The starting design is a 91-residue minibinder whose three helices and adjoining loops lie along a helical face of its target, a TolC family protein from Bacteroidota (possibly one domain of it).

Target: MLTGNTKIRIILKKRIAVFEKSAEQANENYRITKNKYDNGLATMTELLDADAAQISANVGVINAKADAALAYRKLLQTTGTLTIK

Starting binder: MLRSFAEMPEEFMRAQQRAVRRAAEENRDSSPEEALEAVRAARRRHVYEQTQDPEQRLVREVAEDPDDGPGVSEEIMEILREVEALRSRLL

Predicted structure:
């Protein structure tokens, strides 16, 4: 039977995975859009929009990881578990 | 900020799009080099603003609890390295 802390850690990692999938999709869309732009098949506006989406998605991944790390450490502190490490 | 650092990517993207387009509009009478610099600056500012608070809290967390189980501090240090990598990607 999983402990409450273990279940919470799994939930936090799943949330990170959602952001990572979104960033992978934005990174791929940027790659495609950049290639089209270089060949005259996309506008500058389309490239700037794809770039913004890529950057924001990757910021989201980093911030989700920070949220998870801070939330998990706070949980350990409130349960008296984080006393050593 | 009172809520989580990770907001929906669409909201971040739209805010950055508005900032980039505003920079371009405010610089339409500028030289092409000045306009490009303004766009790049808007992107850099957005990334910095969106990662500054998470970075500061992570740094504080490591410094205030130097009792470093090997995996805990290393995980946070990896995140901090990712922040720097993303920031440097903007030229």
């Amino acid at each position: 039977m999983l402990t409450g802390n273990t279940k919470i850690r799994i939930i936090l990692k799943k949330r990170i995975a959602v952001f990572e999938k979104s960033a992978e999709q934005a990174n791929e869309n940027y790659r495609i859009t950049k290639n089209k732009y270089d060949n005259g098949l996309a506008t500058m506006t389309e490239l700037l929009d794809a770039d913004a989406a890529q950057i924001s998605a990757n910021v989201g991944v980093i911030n989700a990881k920070a949220d998870a790390a801070l939330a998990y450490r706070k949980l350990l502190q409130t349960t008296g578990t984080l006393t050593i490490k | 900020m009172l809520r989580s650092f990770a907001e929906m990517p669409e909201e971040f993207m739209r805010a950055q799009q508005r900032a980039v387009r505003r920079a371009a509009e405010e610089n339409r009478d500028s030289s092409p080099e000045e306009a490009l610099e303004a766009v790049r600056a808007a992107r850099r500012r957005h990334v910095y603003e969106q990662t500054q608070d998470p970075e500061q809290r992570l740094v504080r967390e490591v410094a205030e609890d130097p009792d470093d189980g090997p995996g805990v501090s290393e995980e946070i240090m990896e995140i901090l390295r990712e922040v720097e990598a993303l920031r440097s990607r903007l030229l």

However plausible, all structures and binding effects here are computed predictions, not measurements.

The binder's opening loop rests F5 and A6 around target N63 and D67. Helix 1 meets target A52 and S56, while helices 2 and 3 cover target V59, I62 and L70, with salt bridges nearby. Residues belong to the binder unless marked as the target's.

## Two loops

Do A6L, E7Y, D67Q and G69A improve complementarity with the target? No, predicted binding worsens greatly, and no reliable pose emerges. Of the original residues, only A6 has substantial contacts, nestling against target F19, N63 and A64. Leucine may be too large for that space.

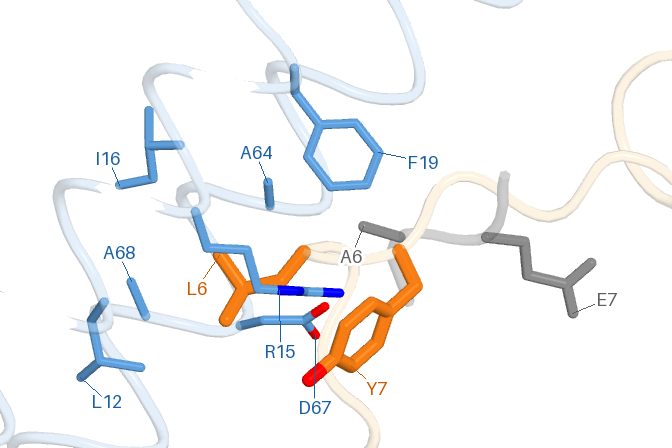
A6L and E7Y are overlaid on the earlier pose near target F19, A64 and D67, with old side chains gray, new ones orange and target residues blue. Only one of the repeated predictions is pictured each time, with dashes for its possible hydrogen bonds; the text follows the consensus of the predictions, so the two can differ.

## Position 5 and the helical face

Is the F5N, V47L, L58F, E75Y mutant a stronger binder? No, it is predicted to be far weaker, with no dependable placement. F5 and L58 normally cover target L70, and E75 pairs with target R9. Disturbed nonpolar packing and the lost charge could both contribute.

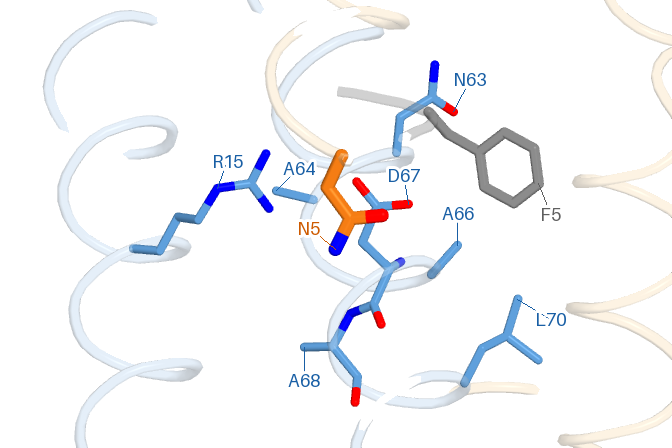
F5N is overlaid on the earlier pose beside target N63, D67 and L70.

## Charges on the helices

Would Q17R, E61R and E82G strengthen the binder's grip? No, the modelled grip weakens sharply, leaving the pose uncertain. In the running best, E61 and E82 form salt bridges with target R73 and K65. Arginine at 61 plausibly repels its former partner, while glycine at 82 offers no side chain.

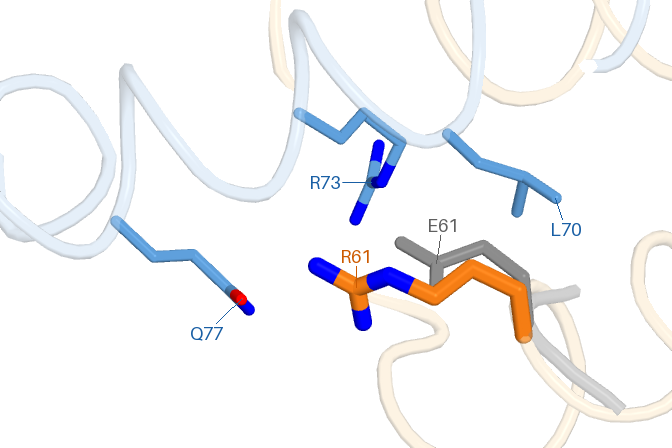
E61R appears with target L70, R73 and Q77.

## Around target S56

Is the F12P, Q16E, E82Q mutant at least as good as the running best? No, it falls short in the prediction. Proline loses F12's contacts with target S56, E16 gives up packing against target A52 and I55, and Q82 reduces the salt bridge with target K65 to a hydrogen bond. The binder also shifts.

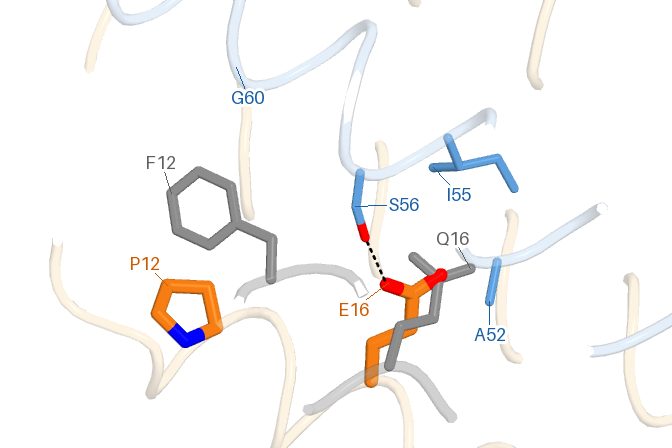
Q16E and F12P appear with target A52, I55 and S56.

## Polar positions and a glycine

Do Q50E, R57I, G69R and E75N make the surfaces fit better? No, computed binding is much worse, and the mutant cannot be placed reliably. Originally Q50 hydrogen-bonds to target N63 through backbone, R57 leans on target L70, and E75 pairs with target R9. Neutralizing that last pair is one possible cause.

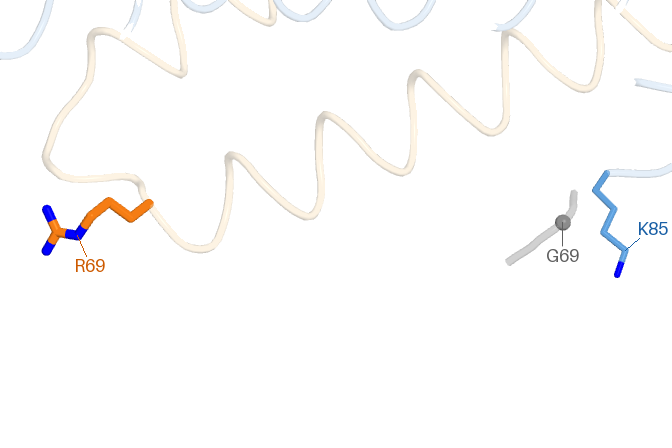
G69R is overlaid on the earlier pose with target K85.

## An aromatic out, an aromatic in

Does the F5K, G69D, E82W mutant bind more strongly? No, it is expected to bind far more weakly, and no convincing pose is found. Lysine probably substitutes poorly for a ring lying against target N63, D67 and L70, and tryptophan cannot keep E82's salt bridge to target K65.

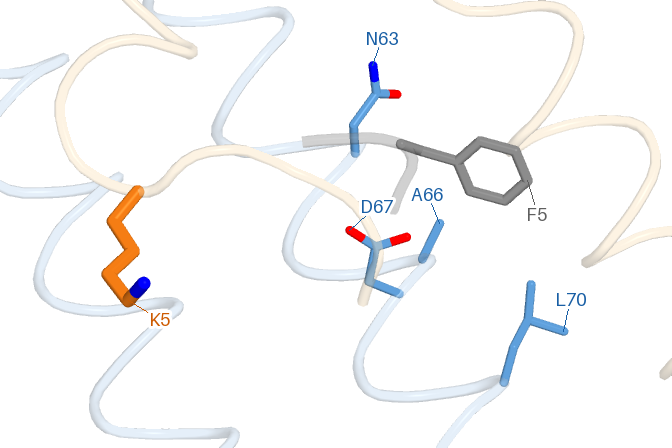
F5K is overlaid on the earlier pose near target N63, D67 and L70.

## Around target R73

Would Q17E, E61Q and D65F tighten the hold on the target? No, they weaken the predicted hold. Position 17 loses only glancing contacts. Q61 and F65 still touch target R73, but neither retains its salt bridge, suggesting that this arginine prefers a negative partner to packing and hydrogen bonds alone.

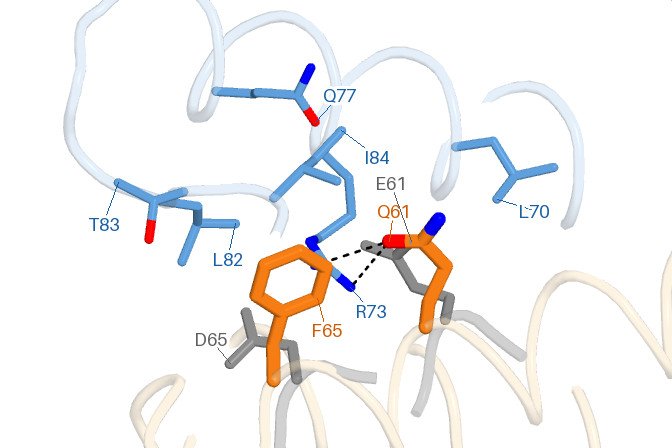
E61Q and D65F appear with target L70, R73 and I84.

## Positions 6, 17 and 47

Does the A6D, Q17N, V47P mutant clear the bar set by the running best? No, it is predicted to fall far short, without a trustworthy pose. Aspartate would bring charge to A6's niche beside target F19 and acidic D67. Proline may distort helix 2 where V47 meets target V59.

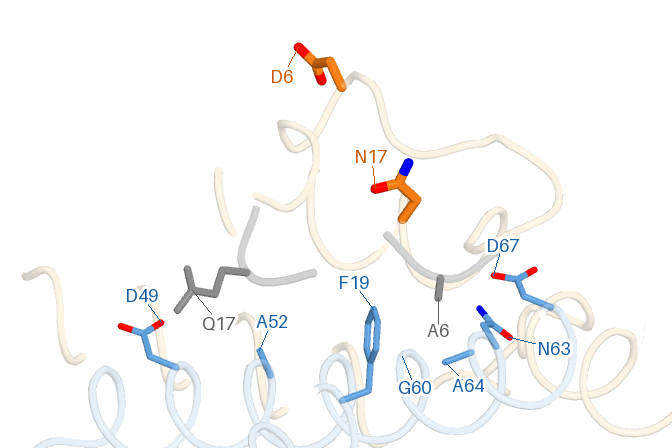
A6D and Q17N are overlaid on the earlier pose with target F19, D49 and D67.

## Near target L48 and A52

Do M13A, A24L, R43F and E78S improve complementarity? Yes, predicted binding improves, and this mutant becomes the running best. F43 trades arginine's salt bridge with target D51 for packing across target D51, A52 and I55. L24 reaches target L48, which alanine did not, and L36 joins it. A13 keeps contact with target A53, while position 78 stays off the interface. Broader nonpolar coverage is a likely explanation, though no change is tested alone.

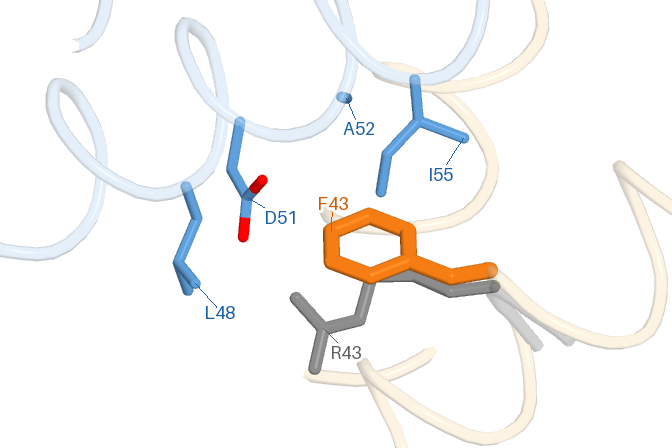
R43F appears with target L48, D51, A52 and I55.

## A proline in, a proline out

Is the Q17K, R21P, P54A, L86F mutant a stronger binder? No, it is modelled as weaker. Positions 17 and 21 both release target D49, costing a hydrogen bond and a salt bridge. F86 keeps leucine's partners, but the binder shifts and A6 leaves target F19.

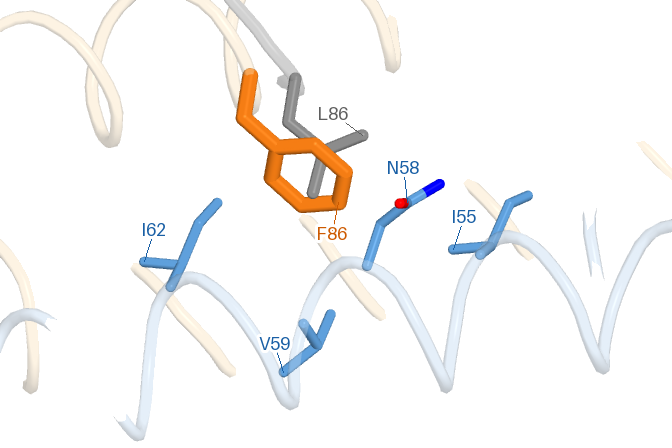
L86F appears with target N58, V59 and I62.

## Small hydroxyl side chains

Would F12S, Q16T and P54S strengthen the grip? No, predicted binding stays roughly where it was, so the changes are not kept. T16 and S54 gain hydrogen bonds to target S56 and N63, respectively. These may offset the loss of F12's packing and some opening-loop contacts.

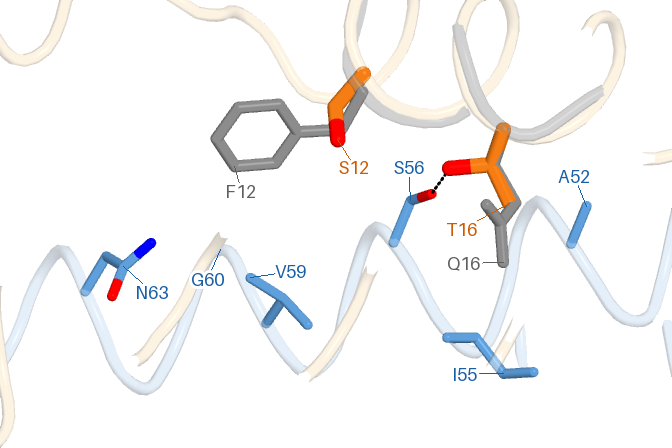
Q16T and F12S appear with target A52, S56 and G60.

## Neighboring glutamines

Does the Q16L, Q17R, S30E mutant at least match the running best? Yes, it surpasses it in the prediction, and these changes carry forward. Where Q16 touches only target A52, L16 spans target A52, I55 and S56, plausibly extending the nonpolar patch. R17 still rests against target D49 but loses glutamine's hydrogen bond, and E30 makes no lasting contact. P9 and A13 gain backbone hydrogen bonds to target S56. The credit belongs to the set.

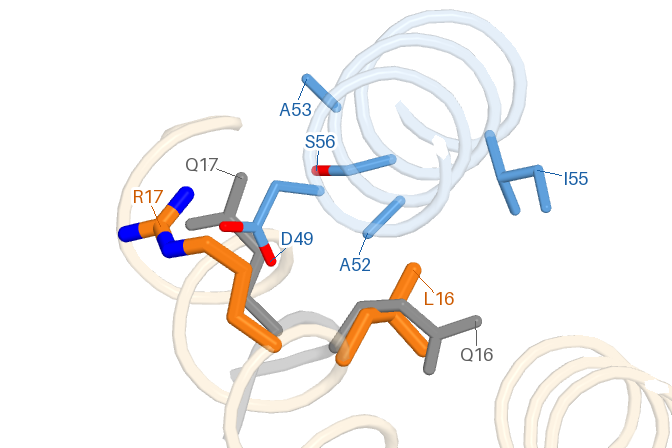
Q16L and Q17R appear with target D49, A52, I55 and S56.

## A loop and helix 3

Do D65S, G69D and L86Y improve the fit? No, computed binding worsens greatly. S65 gains a hydrogen bond to target R73, but Y86 loses leucine's contact with target V59, and the distant S4 and A6 lose contacts too. Tyrosine may fit poorly, though local contacts alone hardly explain so large a drop.

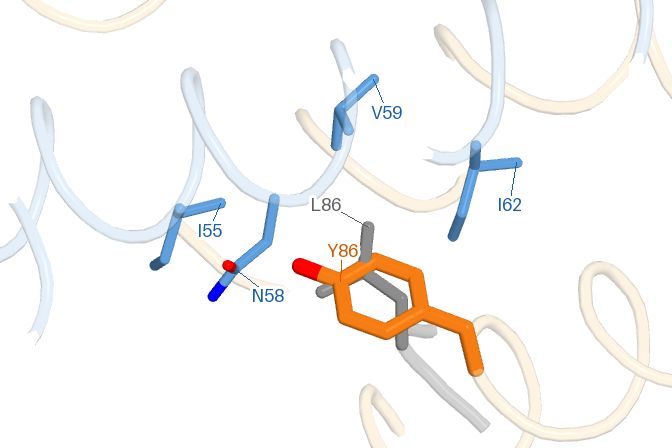
L86Y appears with target N58, V59 and I62.

## Side-chain size along the face

Is the S4Y, L24F, R57I, V72A mutant stronger? No, it is predicted to be much weaker, and its placement is unresolved. S4 normally hydrogen-bonds to target R15 and D67, and L24 fits against target L48. Rings may crowd both sites, while alanine offers target R73 less surface than V72.

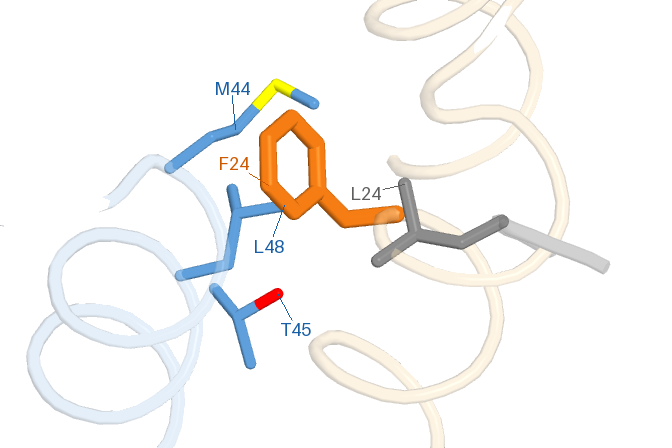
L24F is overlaid on the earlier pose beside target M44, T45 and L48.

## Position 13 and the charges near 61

Would A13P, R57E, E61V and D65E firm up the grip? No, the expected grip is far weaker, with no credible pose. Valine cannot reproduce E61's salt bridge to target R73, and proline may disturb helix 1 where A13 makes a backbone hydrogen bond with target S56.

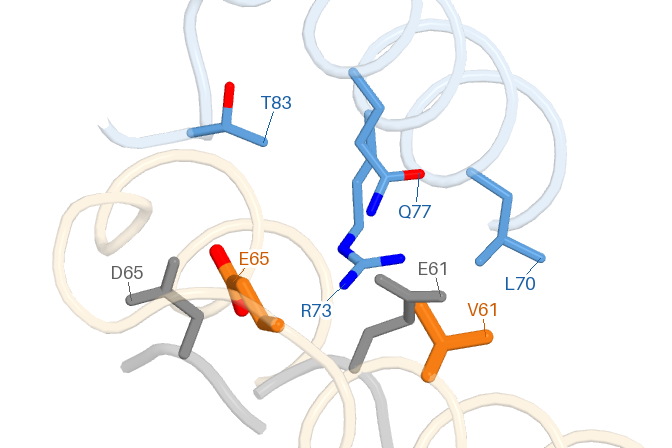
E61V and D65E appear with target L70, R73 and Q77.

## A pair of tryptophans

Does the R57Y, L58V, D68W, V72W mutant measure up to the running best? No, it falls far short computationally, and no pose is dependable. R57 and L58 ordinarily cover target L70, while D68 and V72 flank target R73. The tryptophans remove D68's salt bridge and may overfill that space.

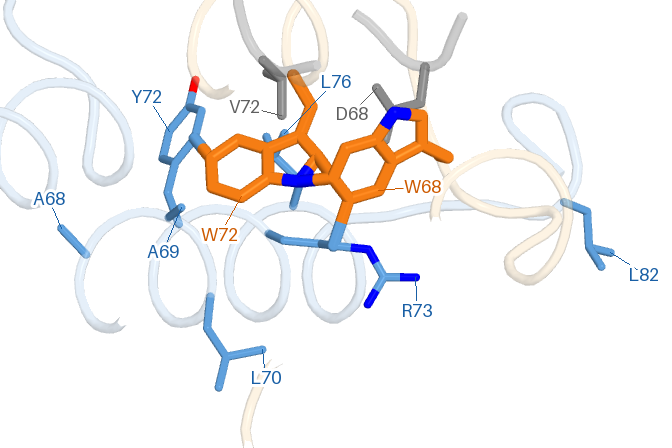
V72W and D68W appear with target R73, L76 and L82.

## The amino-terminal stretch

Do M1W, S4K, P9L and R17I improve complementarity? No, predicted binding deteriorates sharply. K4 loses serine's hydrogen bonds to target R15 and D67, L9 only grazes target F19, and I17 scarcely reaches target D49. The binder shifts and F5 leaves target L70, suggesting that this stretch helps seat it.

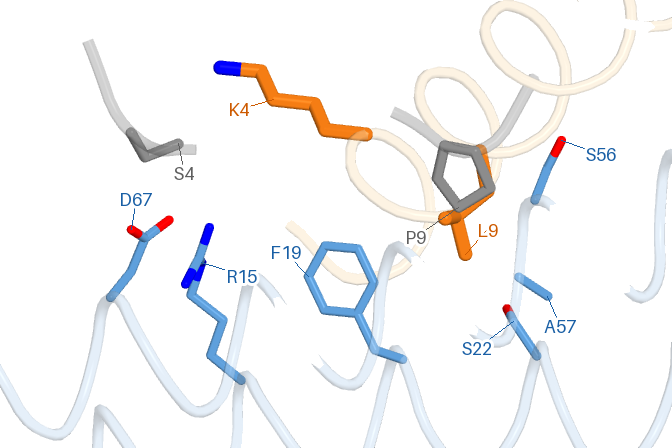
P9L and S4K appear with target R15, F19, S56 and D67.

## Prolines and acids

Is the P9V, D68Q, E75D, R89P mutant a stronger binder? No, it is modelled as far weaker, without a settled pose. Valine replaces the proline lying against target F19, Q68 lacks the charge to pair with target R73, and the shorter D75 may miss target R9. Their shares cannot be separated.

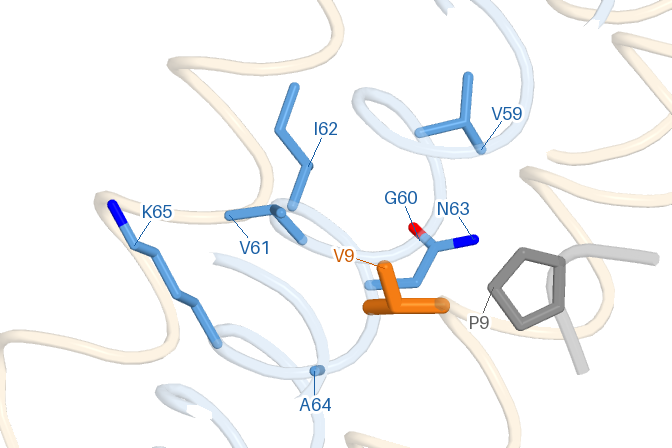
P9V is overlaid on the earlier pose with target G60, N63 and A64.

## What the target wants

The overall best carries M13A, Q16L, Q17R, A24L, S30E, R43F and E78S. It is predicted to bind far better than the start, with a confidently modelled interface.

Final binder: MLRSFAEMPEEFARALRRAVRRALEENRDESPEEALEAVRAAFRRHVYEQTQDPEQRLVREVAEDPDDGPGVSEEIMSILREVEALRSRLL

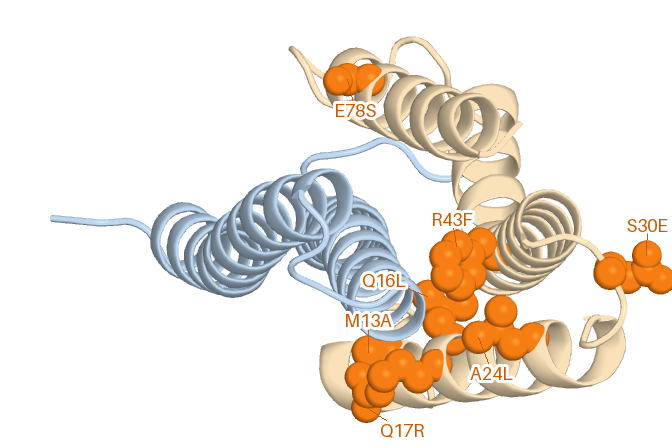
The final complex shows the target in pale blue and the binder in pale orange, with side chains that differ from the start as orange spheres.

Because changes come in groups, preferences at single positions are inferences. The predictions favor a continuous nonpolar strip: L24 and L36 on target L48, L16 and F43 on target A52 and I55, V47 and L86 on target V59, and F5 and L58 on target L70. They favor compact residues at 4, 6 and 9, near target R15, F19 and D67. Around the strip they favor complementary charges: E61 and D68 for target R73, E75 for target R9, E82 for target K65, and R21 for target D49.

They disfavor mutants that remove those charges, make position 5 polar, crowd the opening loop, put aromatic rings at 24 or 86, or introduce prolines within the helices.